Designing a helical minibinder for a ParB/Sulfiredoxin domain protein

The site on this target, a ParB/Sulfiredoxin domain-containing protein from Salipaludibacillus, posed a problem of mixed chemistry. Oily side chains lay among arginines, glutamates and glutamines, and a binder had to cover the oily ones without leaving their polar neighbors cut off from both water and hydrogen-bond partners. Every effect reported here rests on a prediction, with structures and outcomes alike computed rather than measured.

The target sequence: MRLSVELIDLQPSQLYLNRNKLRTLIMEGFQAEEIESDPLPVIKYNGELVLIDGHTKAFLADQQGVKNITVKYLAEVDHLNMYQKNVNLCKQEEITLIRDLAKQIIPHEDFERQWVQKHKSTTASNKGIQNDQ

The starting binder, 93 residues long: MNYTYKKAKEGFEKYKDVATEEEKKEIRRLLKGIEIAYNKYAKLAIQWLEKVQKGMSKKEEEELKKQIAKWWEKFQKLVRKLTKLYEEIKARQ

Each design added substitutions to the best binder so far, called the baseline.

The first design combined Y41M and A45V in helix 2 with W72Y and Q76E in helix 3. Y41 and W72 had hydrogen-bonded to target Q64, A45 had rested on target I26, and Q76 had bonded to target Q31. Predicted binding with these substitutions worsened sharply. No reliable bound arrangement emerged, so there were no new contacts to explain the loss.

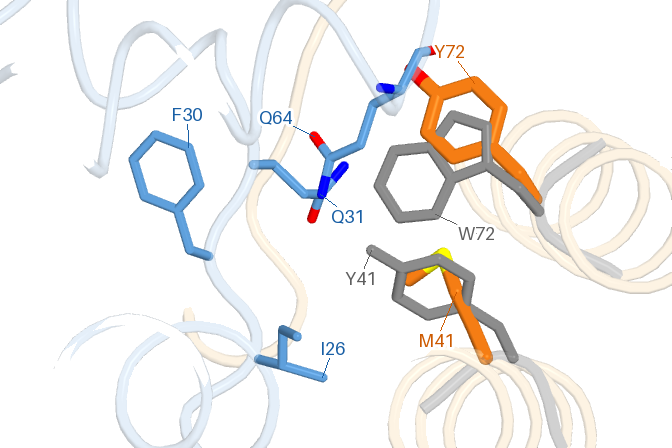
W72Y and Y41M laid onto the earlier pose near target I26, F30, Q31 and Q64, with old side chains gray, new ones orange and target residues blue. Throughout, dashed lines are the polar contacts of just the one model drawn; a bond that most other predictions lack is treated as absent in the text.

Next came K6H, W48F, L49Q and Q53Y. K6, in helix 1, had no steady partner. In helix 2, W48 had covered target F59 and I105, L49 had nestled among target R19, L22, R23 and I105, and Q53 had bonded to the I105 backbone. With these in place, predicted binding fell steeply. Binder H6 and Y53 found hydrogen bonds, but F48 only grazed target Q63 and Q49 kept just L22, suggesting that the new polar contacts could not replace the lost hydrophobic cover.

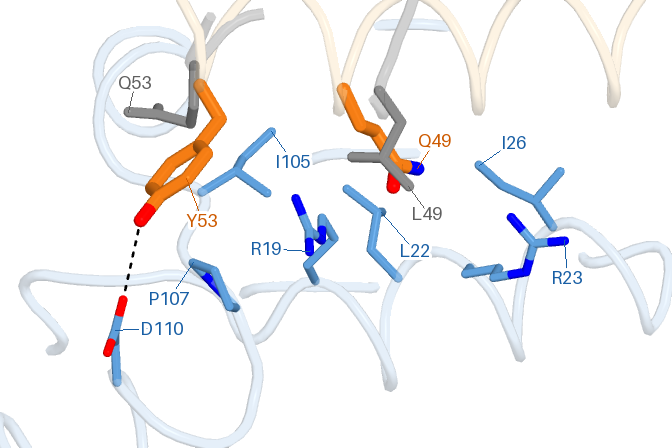
L49Q and Q53Y near target R19, L22, R23, I105, P107 and D110.

Y5R, Y38H, A45T and Q53E changed the alanine against target I26 and residues whose hydrogen bonds had reached target Q31, I26 and I105. I'd call this set a heavy loser for predicted binding. Binder H38 kept the tyrosine's contacts and E53 paired with target R19, but binder W48 and L49 lost some packing, which may have mattered more.

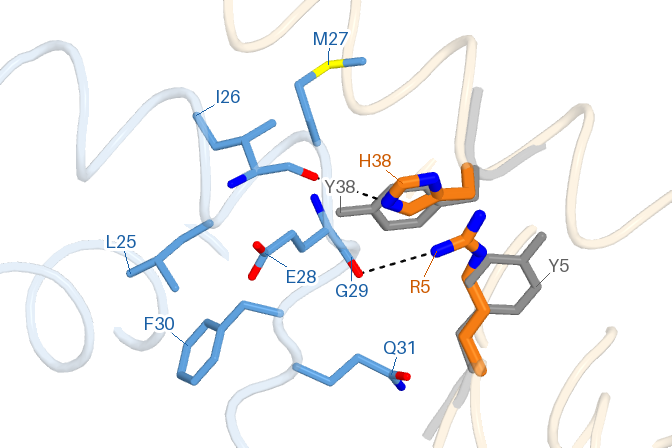
Y38H and Y5R beside the target stretch from L25 to Q31.

R28E, Y41K, L49F and V52F all lay in helix 2. R28 had no steady contact and V52 had brushed target A102, while Y41 had held target Q64 and L49 the patch around target L22. The prediction, in summary, was a large setback. The binder found no dependable position, perhaps because the added rings crowded the interface or because Y41 was gone.

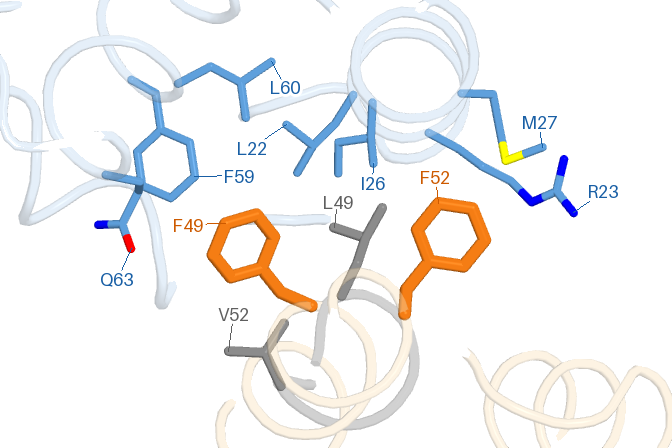
L49F and V52F near target L22, R23, I26, F59 and Q63.

Y5F, L49A, Q53M and F75L altered the aromatics beside target Q31, the leucine over target L22 and the glutamine on target I105. Modelled binding with them worsened greatly. Binder F5 kept its backbone bond and M53 still lay against I105, but A49 hardly reached the target and L75 lost steady contact. The smaller side chains probably left gaps.

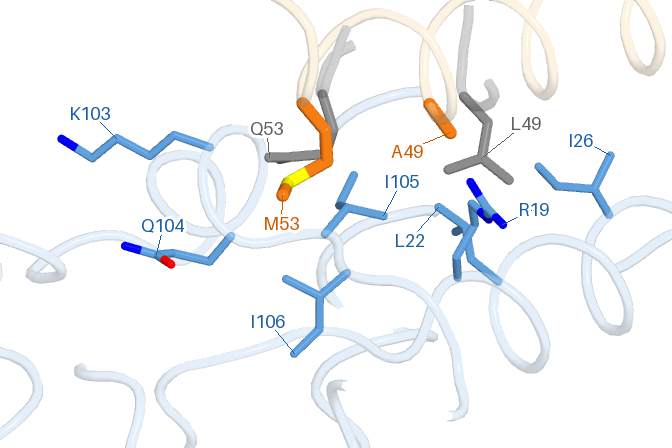
Q53M and L49A with target R19, L22, I26, I105 and I106.

Y41Q and Q53W replaced the hydrogen-bond partners of target Q64 and the target I105 backbone. With the pair in place, expected binding fell a long way, and no trustworthy complex formed. Glutamine can hydrogen-bond, but it may have lacked tyrosine's reach, and the bulky tryptophan could also have been responsible.

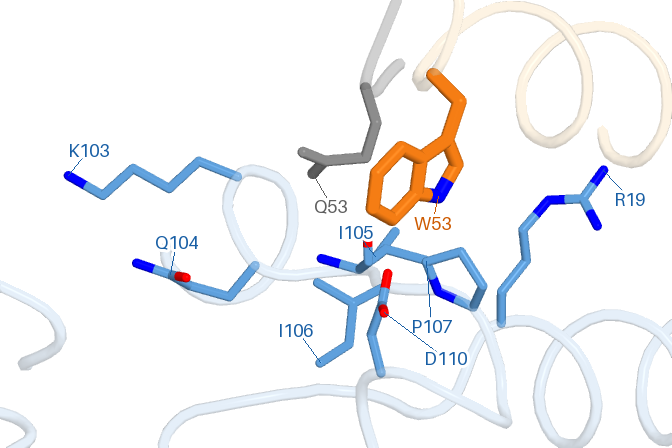
Q53W near target R19, Q104, I105, I106 and P107.

E73R and Q76R put arginines on helix 3, where E73 had no steady partner and Q76 had bonded to target Q31. I'd call them neutral for predicted binding, and neither was kept. Binder R73 stayed free, while R76 formed a salt bridge with target E33, apparently an even trade for the old hydrogen bond.

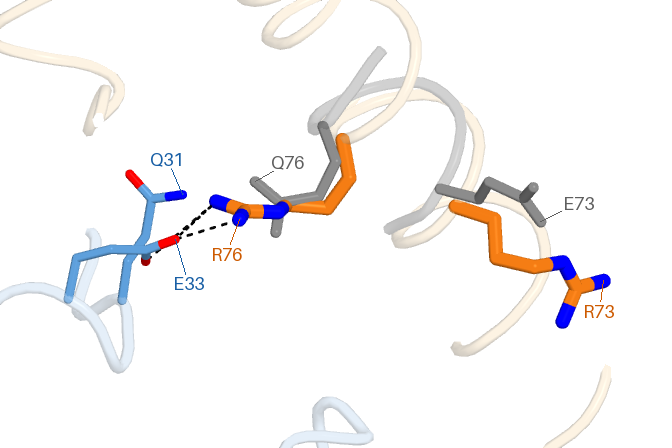
Q76R and E73R with target Q31 and E33.

A45S and E50K changed the alanine on target I26 and the glutamate paired with target R23. The computed summary was a major setback. Binder S45 still touched I26, but K50 lost the salt bridge and L49 slipped off target R19. A positive charge near arginines and a hydroxyl against an oily side chain were both plausible costs.

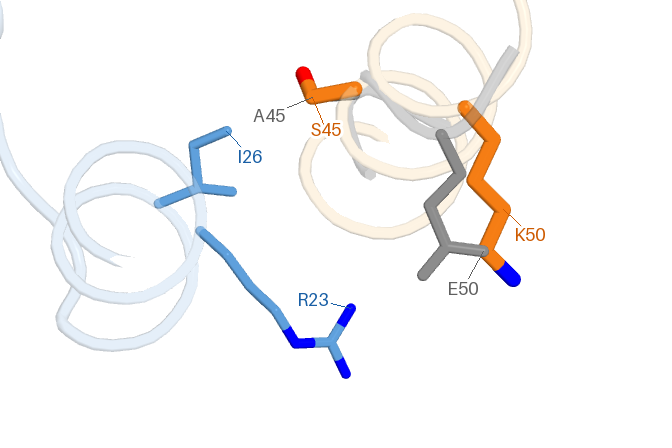
A45S and E50K with target R23 and I26.

The next design carried K6L, Y41Q, Q53M and K65Q. K6 had no regular contact and K65 had skimmed target Q63, whereas Y41 and Q53 had bonded to target Q64 and I105. Predicted binding with this set worsened severely, leaving the binder's placement uncertain. The changes at 41 and 53 seemed the likelier causes, since the lysines had touched so little.

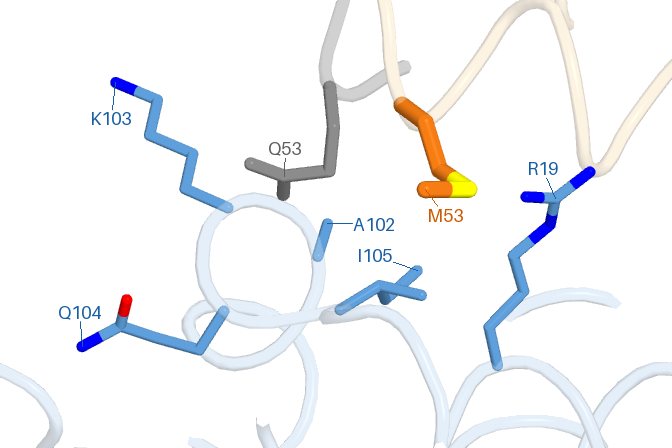
Q53M near target R19, A102, K103, Q104 and I105.

K6R, L49N, F75L and Q76K changed the unengaged lysine, the leucine over target L22, and the helix 3 partners of target Q31. With these in place, modelled binding dropped sharply. Binder R6 gained a salt bridge to target E34, and N49 bonded to target Q63 but no longer lay against R19 or R23. Binder L75 and K76 lost steady contact, so the losses probably outweighed the gains.

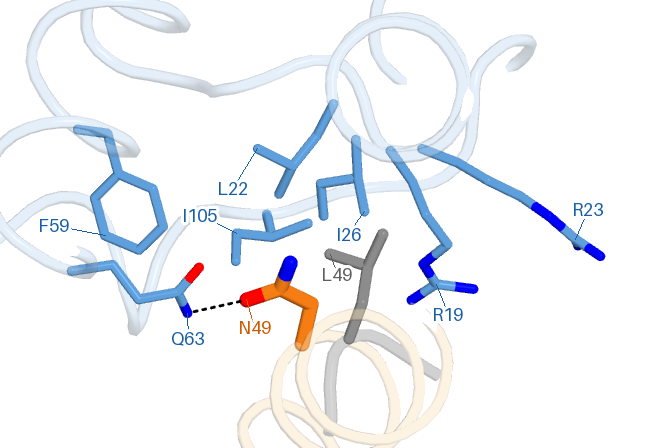
L49N among target R19, L22, R23, Q63 and I105.

Y5M and E50D replaced a tyrosine with a backbone bond to target Q31 and the glutamate bridged to target R23. I'd call the pair neutral in the prediction, and the baseline stayed. Binder M5 made no steady contact, while D50 paired with both target R19 and R23. The shorter acid seemed adequate and Y5 dispensable, though a gain could have masked a loss.

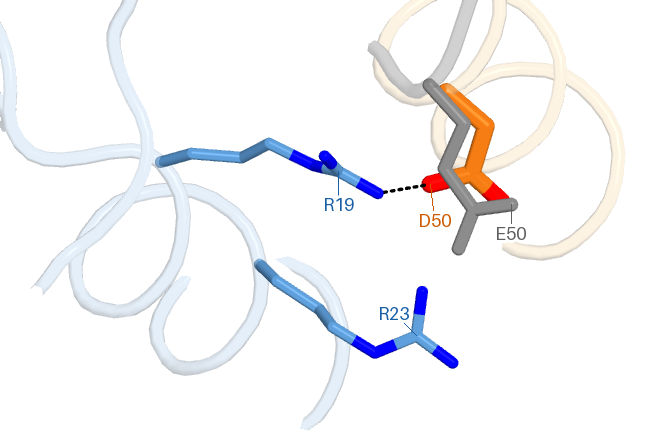
E50D with target R19 and R23.

I46D and F75L came next. I46, in helix 2, had lain on target I26 and M27, and F75 on target Q31. In summary, they were a predicted setback. Binder D46 formed salt bridges with target R19 and R23, but L75 lost contact, the pose shifted, and binder Y38 let go of target I26 and G29. The new charge may have drawn the helix out of a better seat.

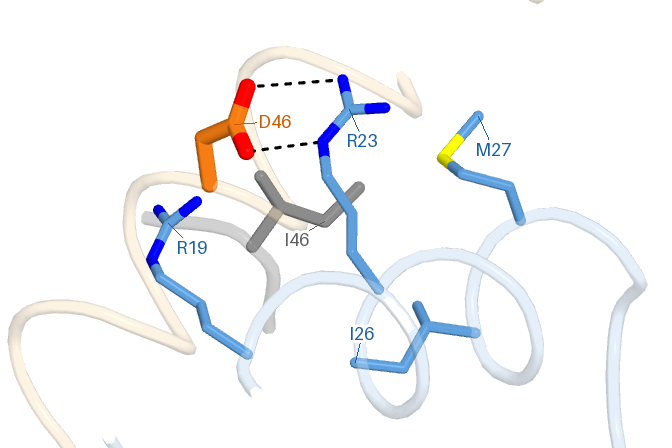
I46D with target R19, R23, I26 and M27.

Y5S and L49D replaced the tyrosine beside target Q31 and the leucine among target R19, L22, R23 and I105. Computed binding with them became far worse. Binder S5 had no steady partner, D49 paired with R19, and the pose moved. Since losing Y5 had been tolerated before, the likelier problem was a charge where leucine had supplied nonpolar packing.

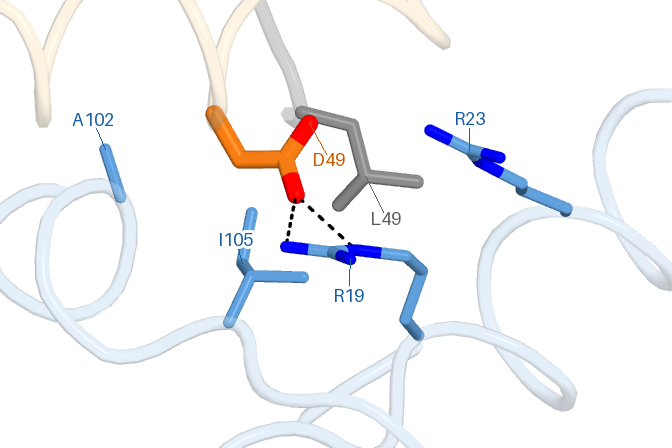
L49D near target R19, R23, A102 and I105, with the old binder laid onto the new pose.

Y5E, Y41R, Q53N and F75N followed. Y5 and F75 had contacted target Q31, Y41 target Q64, and Q53 target I105. With these in place, predicted binding plunged, and no convincing pose remained. That loss of a pose had accompanied every replacement of Y41, which implicated the tyrosine, although it was never changed alone.

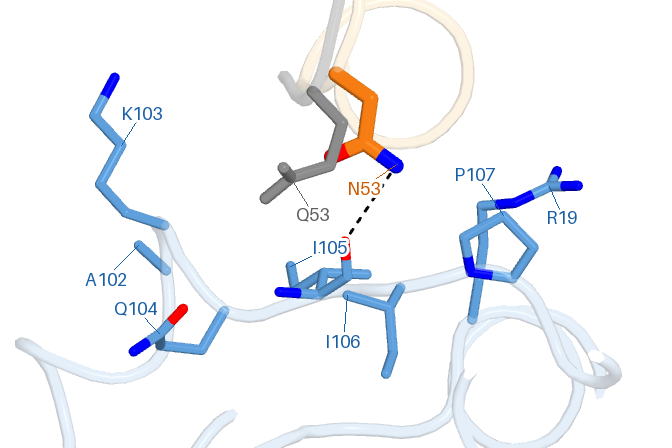
Q53N near target R19 and the stretch from A102 to P107.

Y3R, A37L, W48Y and W72Y spanned all three helices. Y3 had only grazed target Q31 and E33, A37 had no steady contact, W48 had covered target F59 and I105, and W72 had held target Q64. I'd call this set a winner for predicted binding, and it became the baseline.

Binder R3 made salt bridges with target E28 and E34, plus a backbone-to-backbone bond with E28. Binder Y72 lay against target Q31 and Q64 and hydrogen-bonded to E33 and Q64. Binder Y48 kept F59, and L37 stayed off the target. A positive charge and a hydroxyl plausibly suited this acidic stretch well enough to offset losses elsewhere, including the binder's E50 salt bridge, but no single substitution could take the credit.

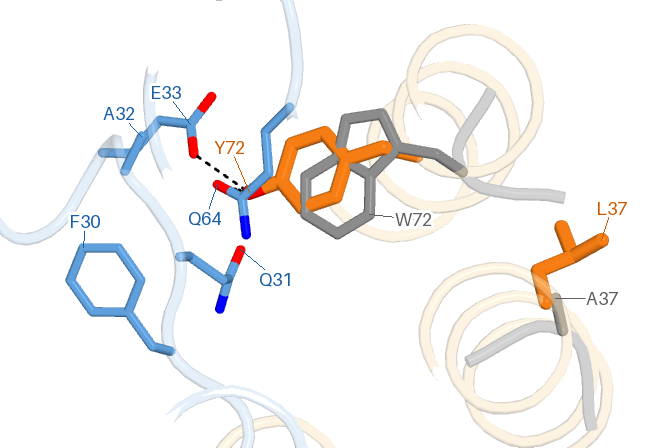
W72Y and A37L with target F30, Q31, A32, E33 and Q64.

On that baseline came T4P and I46L. T4, early in helix 1, had hydrogen-bonded to target G29 and Q31, and I46 had touched target R23, I26 and M27. The predicted summary was an improvement, and both were carried forward. Binder P4 rested against G29 and Q31, and L46 kept R23 and I26, while binder Y48 gained contact with target Q63. Proline is well tolerated at the start of a helix and may have stiffened this one, though the contacts alone did not explain the gain.

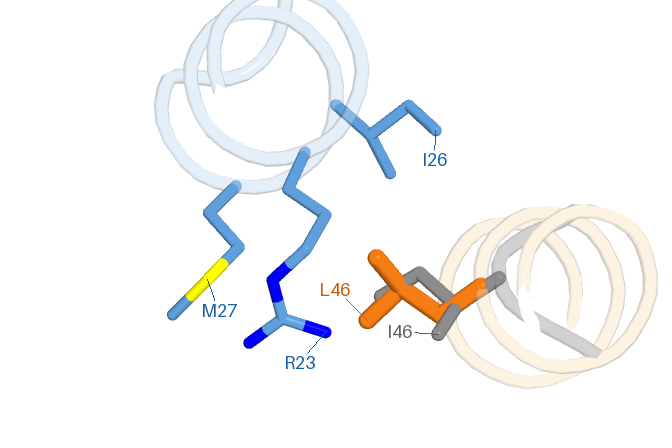
I46L with target R23, I26 and M27.

N2R and Y72W changed a loop residue that had brushed target M27, E28 and G29, and the tyrosine bonded to target E33 and Q64. Predicted binding with the pair worsened greatly. Binder R2 reached the M27 backbone, and W72 touched target Q31 and Q64, but it lost E33, as did the packing of binder Q76. That pointed to the value of the tyrosine hydroxyl, although N2R could have contributed.

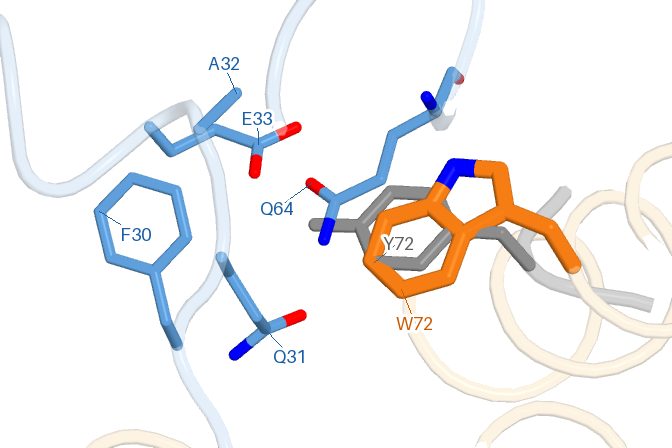
Y72W with target F30, Q31, A32, E33 and Q64.

The best design overall therefore carried Y3R, T4P, A37L, I46L, W48Y and W72Y. It was predicted to bind far better than the start, with a confidently modelled interface.

Its sequence: MNRPYKKAKEGFEKYKDVATEEEKKEIRRLLKGIEILYNKYAKLALQYLEKVQKGMSKKEEEELKKQIAKWYEKFQKLVRKLTKLYEEIKARQ

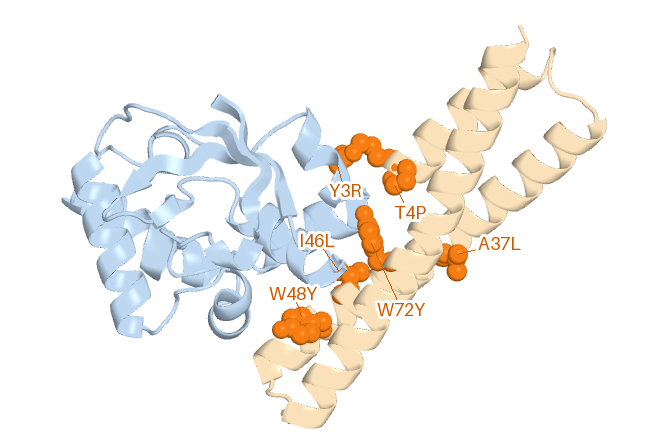
The final complex, with the target pale blue, the binder pale orange and side chains that differ from the start as orange spheres.

The predictions favored a binder whose second helix laid uncharged side chains across the target's oily patch: a small alanine at 45 against target I26, leucines at 46 and 49 around target L22, R23 and I26, and an aromatic ring at 48. Hydrogen bonds flanked these, from binder Y38 to the target I26 backbone, Y41 to target Q64, and Q53 to target R19. Along the target's acidic stretch, from E28 to E34, the favored binder offered arginine at 3, proline at 4, tyrosine at 72, phenylalanine at 75 and a polar residue at 76, where glutamine and arginine fared alike.

Because substitutions always came in groups, the preference at any one position remained an inference. The predictions argued against replacing binder Y41 or Q53, enlarging A45, making L49 smaller, bulkier or polar, or reversing the charge at 50. They also disfavored aspartate at 46 or 49, where new salt bridges to the target's arginines came with a shifted pose and weaker expected binding.